# Side-chain preferences of an antibody Fv against a Corchorus B3 domain protein

Target, a TF-B3 domain-containing protein from Corchorus (possibly a single domain of it): MEEEKSVEIFRKTVRPTEITNHRLLVPTEAMWAFLLQVDSNKLDIEALDVNGKTWNFRYITRGPGSHHPQPYFSRGWMKFVRDNSLQAGDTIVFKLRPFIDPIYFIEVLRKNC

Starting antibody Fv: VH: EVKLEESGGGLVQPGGSMKLSCAASGFRFSYFFMDWVRQSPEKGLEWVAEIRNKANNYAIHYAESVKGRFTVSRDDSKSSVYLQMNSLRAEDTGIYYCSGFVYFYWGQGTLVTVSA VL: QVVLTQSPGIMSASPGEKVTITCSASSSVPMVYWFQQKPGTSPKLWIYSTSLLASGVPARFRGSGSGTSYSLTISRMEAEDAATYYCQQPLQLPSTFGGGTKLEIK

This is the structural model for those sequences.
């Protein structure tokens, strides 16, 4: 099985507050990719990492029509931070892979690599 | 390789009917919304209809200009989406594209000409 | 319904010139897509999520903006960039497209 075509949904450098506040802010530009699960202000998503481990996040948003939708991952984020020893300055890359479950992937790019 | 192939277009008189088909391959069809978009010199690109995936209960939405006259459907087992067009009008003339994977992929289009 | 207004409708640019095309939304949207279309072909997704380049799109293209104001920029025009460009807001139904910007090479 060759590499499936993947589509980057977003990437961001993790802020100190995202380590401490139990949330990862998700760029609003990425909201289109989560609509495929359920058109909902709240949904649980599953993401695979490069080691084949799955992670579960609660995705929360006020919806694409809101003046201030500001989606974020809540439940599950701090477990990911702890278990991956994530630090501020590391970059999260989130991708969509439409050909295999789970369709979301999460990668960490270390700042000192 | 992703492919979307529309078919069924042609010449039709006002008031007539026509059914367009779109066959998809190269992606997990059942996971995605499928859309019909048309293009004409007068109106440019115009979204026509969307049929959502199983997870969204196959929800269907239409542009107001076609509501009540057009019916979109899909058959996930055949990786196909269809557009039944009834009560056709001159302003429905255009190239009809099917589009998938949240508008990432488009077919080559099929021409519908509604003319006396 | 969100109306997208593109500006300019038509423009010409010489090779090497910077090109900026704008897309204005009648109300705030979370993001836009941009499509490139050449005569006789279907639209091709060019930029998605406001700023992410579709596969195979040259790095001279840049998308930016938020809310009601979005733009597509070509840092240095090349002949192959001559095409019509459309913005789209894909998430709020009915989904809507801009009227297009025809970009010509001088």
């Amino acid at each position: 099985m060759e590499e499936e075509k993947s589509v980057e949904i977003f990437r961001k450098t993790v802020r100190p507050t995202e380590i401490t506040n139990h949330r990862l802010l998700v760029p609003t530009e990425a909201m289109w990719a989560f609509l495929l699960q359920v058109d909902s202000n709240k949904l649980d998503i599953e993401a695979l990492d490069v080691n084949g481990k799955t992670w579960n996040f609660r995705y929360i948003t006020r919806g694409p029509g809101s003046h201030h939708p500001q989606p974020y991952f809540s439940r599950g984020w701090m477990k990911f931070v702890r278990d991956n020893s994530l630090q501020a300055g590391d970059t999260i890359v989130f991708k969509l892979r439409p050909f295999i479950d789970p369709i979301y992937f999460i990668e960490v790019l270390r700042k000192n690599c | 390789e992703v492919k979307l192939e529309e078919s069924g277009g042609g010449l039709v008189q006002p008031g007539g009917s026509m059914k367009l088909s779109c066959a998809a391959s190269g992606f997990r069809f059942s996971y995605f919304f499928m859309d019909w978009v048309r293009q004409s010199p007068e109106k440019g690109l115009e979204w026509v209809a969307e049929i959502r995936n199983k997870a969204n209960n196959y929800a269907i939405h239409y542009a107001e200009s076609v509501k009540g006259r057009f019916t979109v459907s899909r058959d996930d087992s055949k990786s196909s989406v269809y557009l039944q067009m009834n009560s056709l009008r001159a302003e429905d003339t255009g190239i009809y594209y099917c589009s998938g994977f949240v508008y990432f992929y488009w077919g080559q289009g099929t021409l519908v000409t509604v003319s006396a | 319904q969100v109306v997208l207004t593109q500006s300019p409708g038509i423009m010409s640019a010489s090779p090497g010139e910077k090109v900026t095309i704008t897309c204005s939304a009648s109300s705030s949207v979370p993001m836009v897509y941009w499509f490139q279309q050449k005569p006789g072909t279907s639209p091709k997704l060019w930029i998605y999520s406001t700023s992410l380049l579709a596969s195979g799109v040259p790095a001279r293209f840049r998308g930016s903006g938020s809310g009601t104001s979005y733009s597509l920029t070509i840092s240095r025009m090349e002949a192959e960039d001559a095409a019509t460009y459309y913005c789209q807001q894909p998430l709020q139904l009915p989904s809507t497209f801009g009227g297009g910007t025809k970009l010509e090479i001088k």

The target site combined strand residues (Val7, Glu8, Leu96), helical residues (Glu29, Trp32) and loops around Leu36 and Pro98. Binder residues carry the prefix VH or VL and are numbered sequentially along each chain, not by an antibody scheme; unprefixed residues are the target's. All structures and binding effects described here were computed, not measured. Each round tested a mutation in the best design so far, termed the reference.

## CDR-H3 and CDR-L2 around Val7 and Trp32

In round 1, the predicted effect of VH F104M on binding was strongly unfavorable. VH Phe104 had packed against Val7 and Trp32, whereas the methionine variant could not be placed reliably on the target. Methionine is hydrophobic but flexible, and probably could not replace the ring's broad, rigid face.

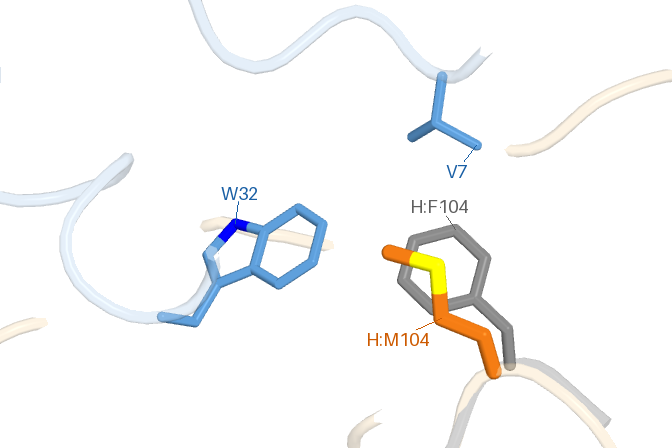
VH F104M overlaid on the reference pose near Val7 and Trp32, with the old side chain in gray, the new one in orange and target residues in blue. These views use one predicted model apiece and draw its polar contacts as dashes; the discussion ignores those that don't recur across predictions.

For the VH F101H variant of round 2, binding was expected to be far weaker than the reference's. VH Phe101 had lain against Val7, Leu96 and Pro98; with histidine, no dependable complex emerged. This smaller, polar ring presumably suited such nonpolar neighbors poorly.

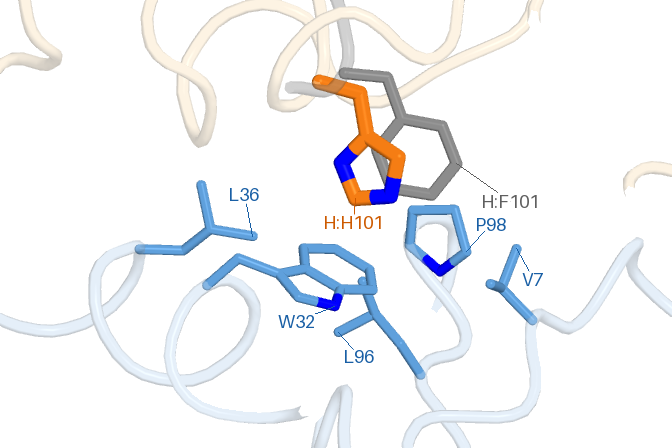
VH F101H overlaid on the reference pose among Val7, Trp32, Leu96 and Pro98.

In round 3, VL S49D appeared to compromise modelled binding severely. VL Ser49 had nestled against Glu29, hydrogen-bonding to its backbone and to Trp32, and the variant's position was left uncertain. Aspartate is larger, lacks serine's hydroxyl donor and would bring negative charge close to Glu29, any of which could have contributed.

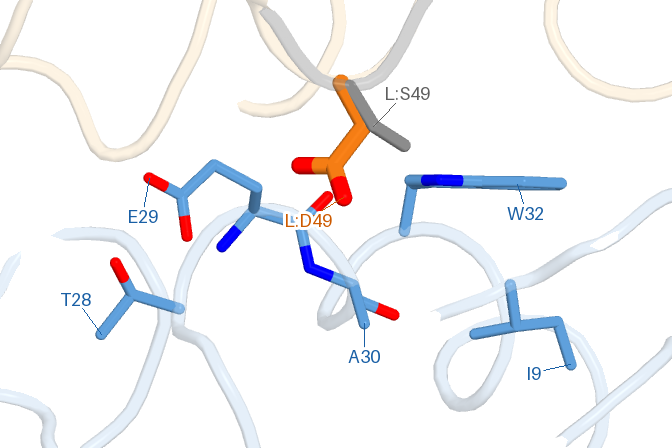
VL S49D overlaid on the reference pose beside Glu29 and Trp32.

## CDR-H1 and CDR-H2 at the target's loops

The predicted effect of VH F27R in round 4 was essentially neutral, and the reference was retained. VH Phe27 had packed against Phe99, which arginine only grazed. That aromatic contact therefore seemed dispensable.

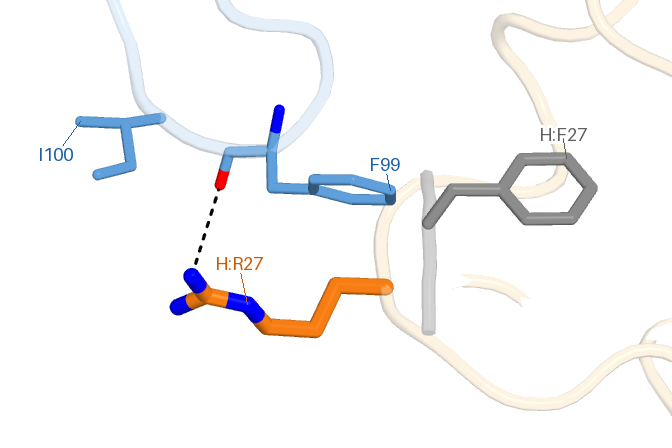
VH F27R near Phe99 and Ile100, with the reference binder overlaid on the variant's pose.

With VH F32R in round 5, binding was expected to fall far below that of the reference. VH Phe32 had made no persistent target contact, so lost contacts did not explain why the variant lacked a reliable pose. The ring may have supported the shape of CDR-H1, or a charge may have been unwelcome so near hydrophobic target residues.

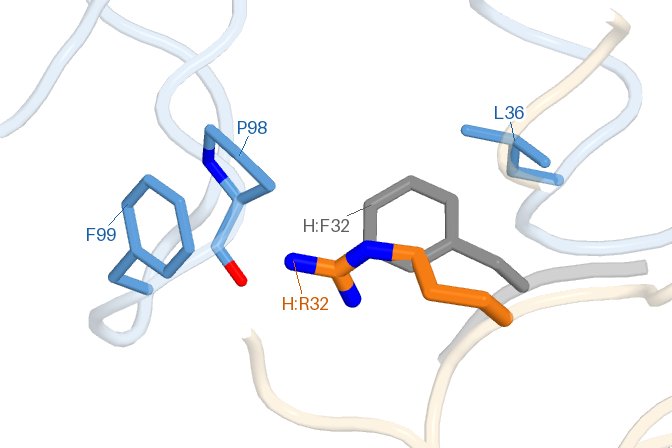
VH F32R overlaid on the reference pose near Leu36, Pro98 and Phe99.

In round 6, VH A55P appeared to boost predicted binding, and the variant became the reference. VH Ala55 had only brushed Leu36, Gln37 and Val38, and proline made no lasting contact. Because proline restricts the backbone, the gain may have come from holding CDR-H2 in a suitable conformation.

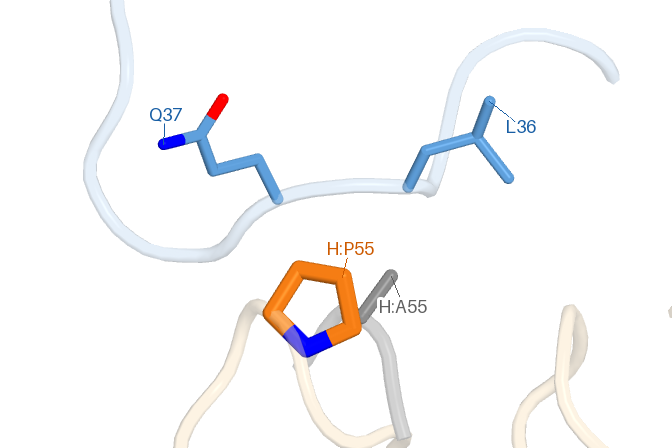
VH A55P beside Leu36 and Gln37.

The computed effect of VH F27Y in round 7 was favorable, and it was carried forward alongside VH A55P. Where phenylalanine had packed against Phe99, tyrosine packed against Pro98. Aromatic rings sit well on proline, so this shift plausibly helped; no hydrogen bond from the new hydroxyl to the target was evident.

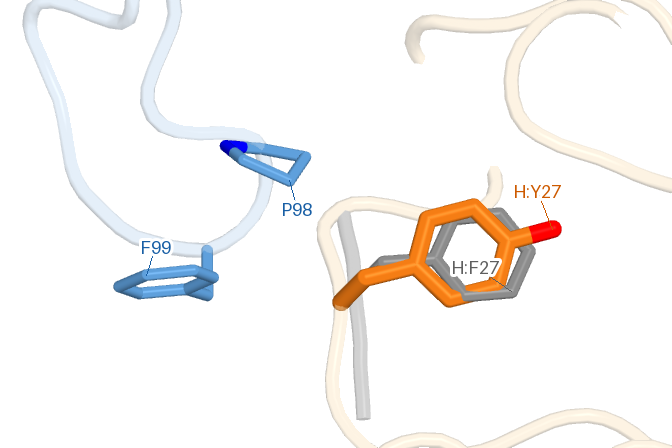
VH F27Y beside Pro98 and Phe99.

## The polar contacts and the rim

For VL L52R in round 8, expected binding was weaker than the reference's. VL Leu52 by then made only glancing contact with Glu8 and Ile9, whereas arginine packed against Glu8 and formed a salt bridge with it. The ion pair may not have repaid the cost of desolvating the charges and ordering a long side chain.

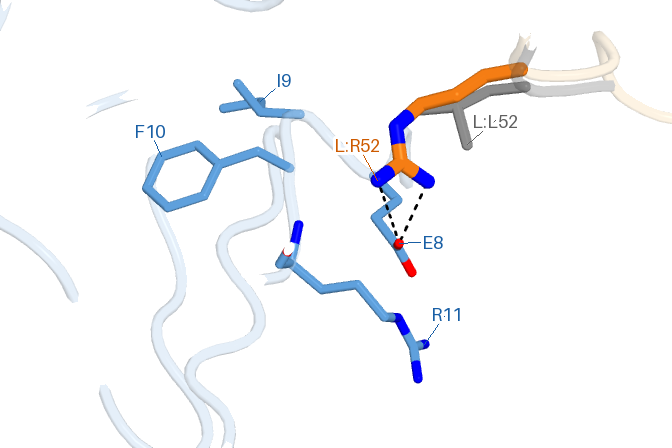
VL L52R beside Glu8, Ile9, Phe10 and Arg11.

In round 9, VL S49L appeared to weaken modelled binding drastically. Serine's hydrogen bonds to the Glu29 backbone and Trp32 gave way to a complex with no well-defined arrangement. Since both a charged and a nonpolar replacement had fared badly, the position probably required serine's small size, its hydroxyl, or both.

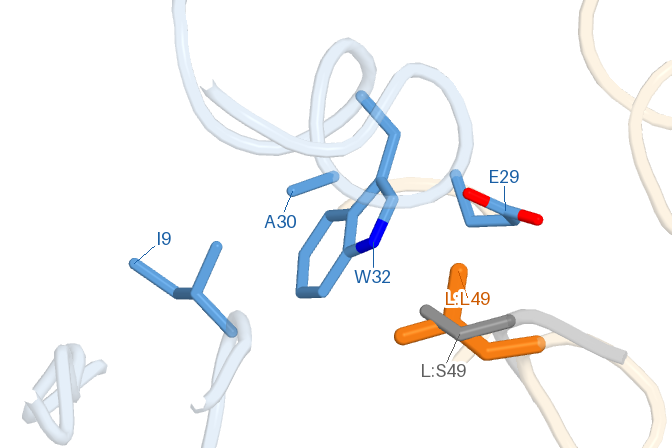
VL S49L overlaid with serine beside Ile9, Glu29 and Trp32.

The predicted effect of VH Y31K in round 10 was strongly unfavorable. VH Tyr31 had hydrogen-bonded to Asp101 while packing against both Asp101 and Ile103. Lysine formed a salt bridge with Asp101 but lost the packing, suggesting that charge complementarity could not replace a ring that also covered hydrophobic surface.

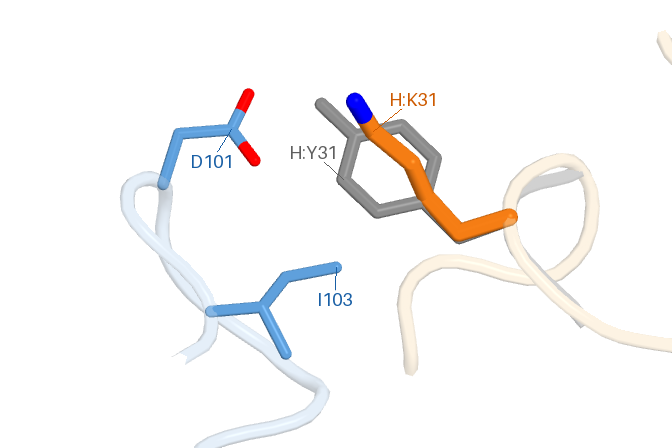
VH Y31K beside Asp101 and Ile103.

The VL T50H variant of round 11 was expected to bind more weakly than the reference. Histidine packed against Glu29, which VL Thr50 had scarcely reached, but VH Phe101 lost a contact with Trp32 that it had acquired since the start. Extra bulk at the rim may have shifted the Fv at the expense of central packing.

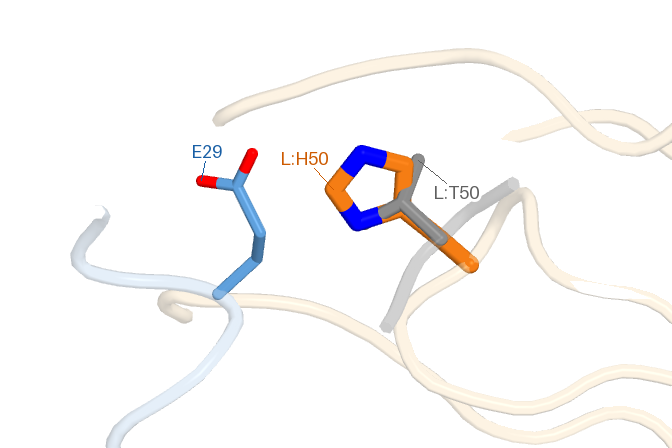
VL T50H beside Glu29.

In round 12, VL S28R appeared to compromise predicted binding. Neither serine nor arginine held a stable target contact. Elsewhere, VL Pro30 gained packing against Met31 and VL Gln92 against Pro64, while VH Asn56 lost its hydrogen bond to the Val38 backbone. These changes suggested a repositioning that favored VL at some cost to VH.

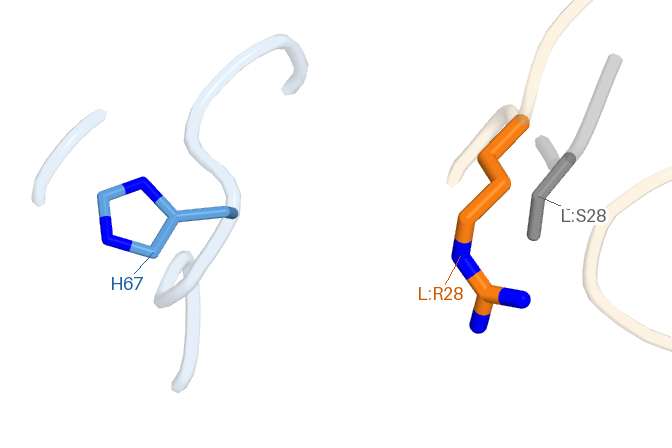
VL S28R near His67.

The computed effect of VH R52L in round 13 was unfavorable. VH Arg52 had formed a salt bridge with Asp39 in the starting design, but in the current reference it had no consistent target contact, and neither did leucine. The contacts thus left the result unexplained.

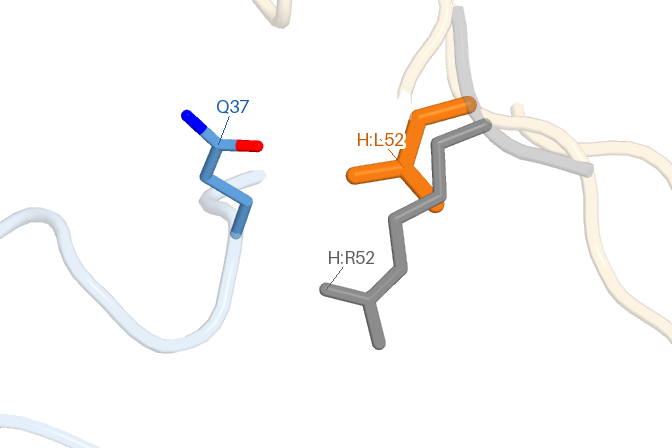
VH R52L near Gln37.

For VL L52H in round 14, binding was expected to be much weaker than the reference's. Leucine had skimmed Glu8 and Ile9, and histidine skimmed only Glu8. Contacts also disappeared elsewhere: the hydrogen bonds from VH Asn56 to the Val38 backbone and from VL Ser49 to Trp32, and the packing of VH Phe101 against Trp32. Together with the arginine result, this suggested that leucine helped seat the Fv in a way these polar residues could not.

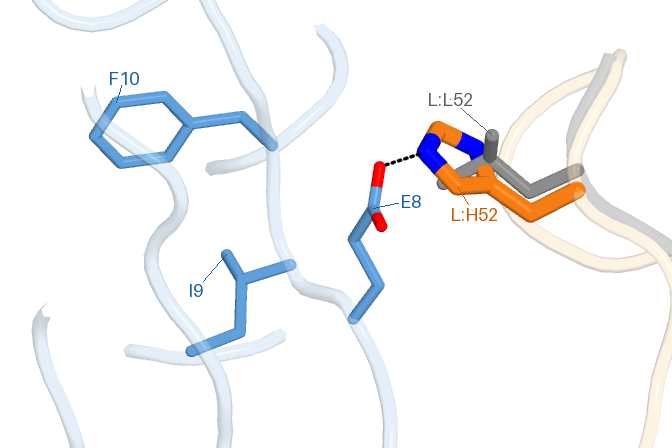
VL L52H beside Glu8, Ile9 and Phe10.

## The hydrophobic surface from Trp32 to Pro98

In round 15, VH F32I appeared to impair modelled binding severely. In this reference VH Phe32 packed against Leu96 and Pro98, whereas the isoleucine variant had no trustworthy placement. Isoleucine is uncharged and hydrophobic, so the loss of the ring offered a better common explanation for this and the arginine result than charge did.

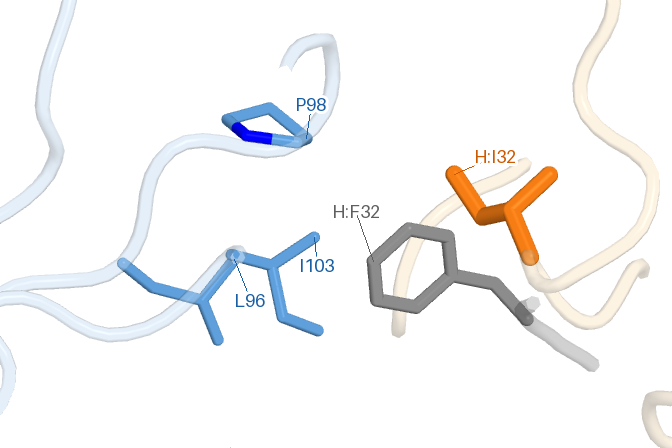
VH F32I overlaid on the reference pose near Leu96, Pro98 and Ile103.

The predicted effect of VH F104L in round 16 was markedly unfavorable. Phenylalanine had spanned Val7 and Trp32, but with leucine the binding mode was unresolved. As with methionine, an aliphatic side chain apparently could not reproduce the ring's reach and flat surface.

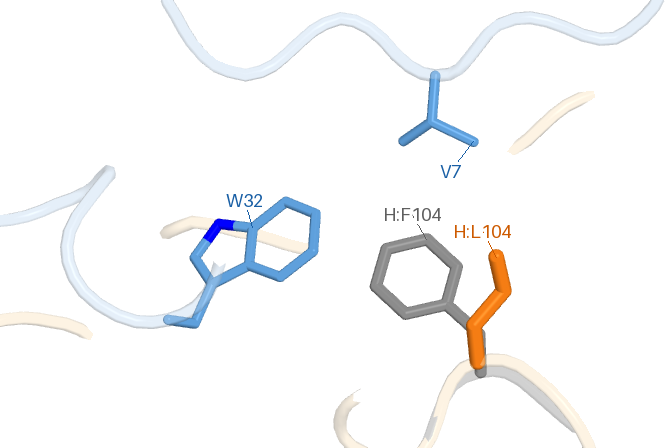
VH F104L overlaid on the reference pose beside Val7 and Trp32.

With VH F101Y in round 17, expected binding was far weaker than the reference's. VH Phe101 had contacted Val7, Trp32, Leu96 and Pro98, and adding a single hydroxyl left the complex poorly defined. The hydroxyl may have been crowded or buried without a partner, consistent with the histidine result in pointing to a snug, nonpolar pocket.

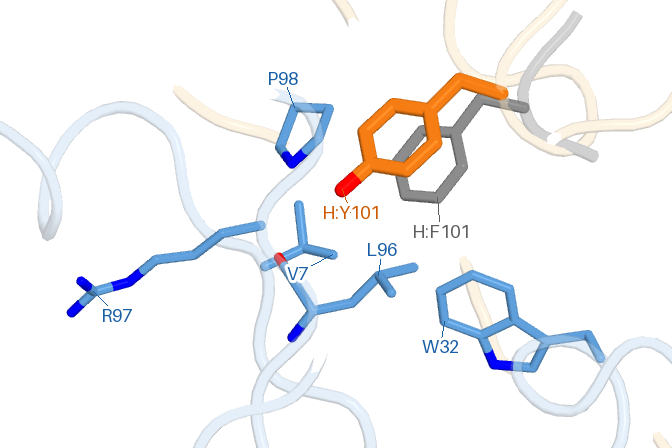
VH F101Y among Val7, Trp32, Leu96 and Pro98.

In round 18, VH F104V appeared to reduce predicted binding sharply. The ring's packing against Val7 and Trp32 again gave way to an uncertain pose. Valine was the shortest of the three replacements tried here, and their shared outcome implied that hydrophobicity alone was insufficient.

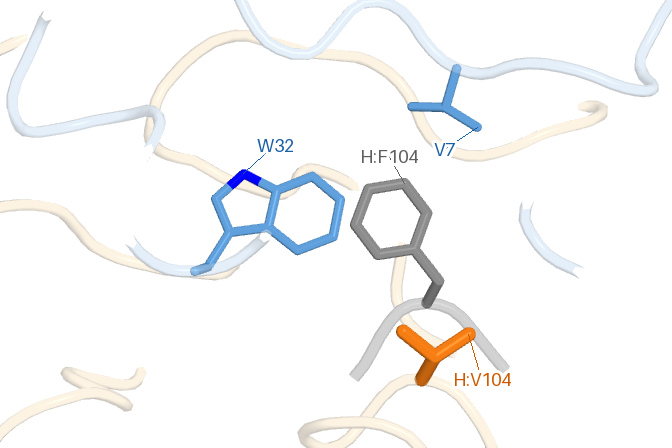
VH F104V overlaid on the reference pose beside Val7 and Trp32.

## The interface as a whole

The best design carried VH A55P and VH F27Y. It had a confidently modelled interface and was predicted to bind far better than the starting Fv.

Its sequence was: VH: EVKLEESGGGLVQPGGSMKLSCAASGYRFSYFFMDWVRQSPEKGLEWVAEIRNKPNNYAIHYAESVKGRFTVSRDDSKSSVYLQMNSLRAEDTGIYYCSGFVYFYWGQGTLVTVSA VL: QVVLTQSPGIMSASPGEKVTITCSASSSVPMVYWFQQKPGTSPKLWIYSTSLLASGVPARFRGSGSGTSYSLTISRMEAEDAATYYCQQPLQLPSTFGGGTKLEIK

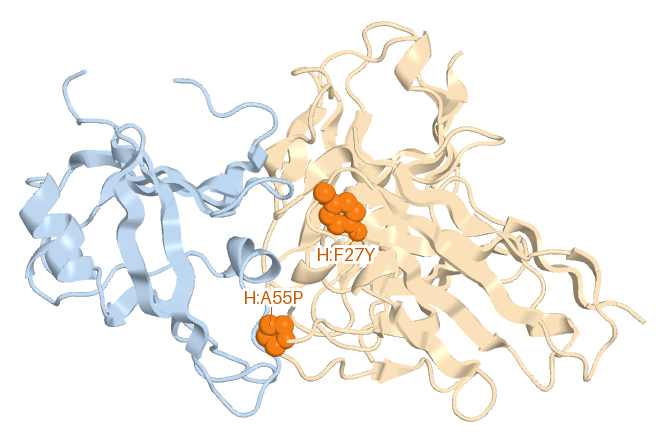
The complete final complex, with the target in pale blue, the binder in pale orange and the side chains changed by VH F27Y and VH A55P as orange spheres.

The predictions favored an aromatic core over Val7, Trp32, Leu96 and Pro98, with phenylalanine at VH 32, 101 and 104. Trp32 was also contacted by VH Val102 and VL Met31, Tyr48 and Leu91, none of which was varied. Around this core, the preferred residues were a small hydroxyl-bearing serine at VL 49 for Glu29 and Trp32, tyrosine at VH 31 for Asp101 and Ile103, and tyrosine at VH 27 for Pro98. VH Arg28, also unvaried, supplied a salt bridge to Asp101 and a backbone hydrogen bond to Pro98.

At the margins, the predictions favored proline at VH 55, arginine at VH 52 and leucine at VL 52, although none made substantial target contact in the best design. They argued against aliphatic or polar substitutes for the core rings, bulkier residues at VL 28, 49 and 50, and salt bridges gained by giving up a nonpolar or aromatic side chain.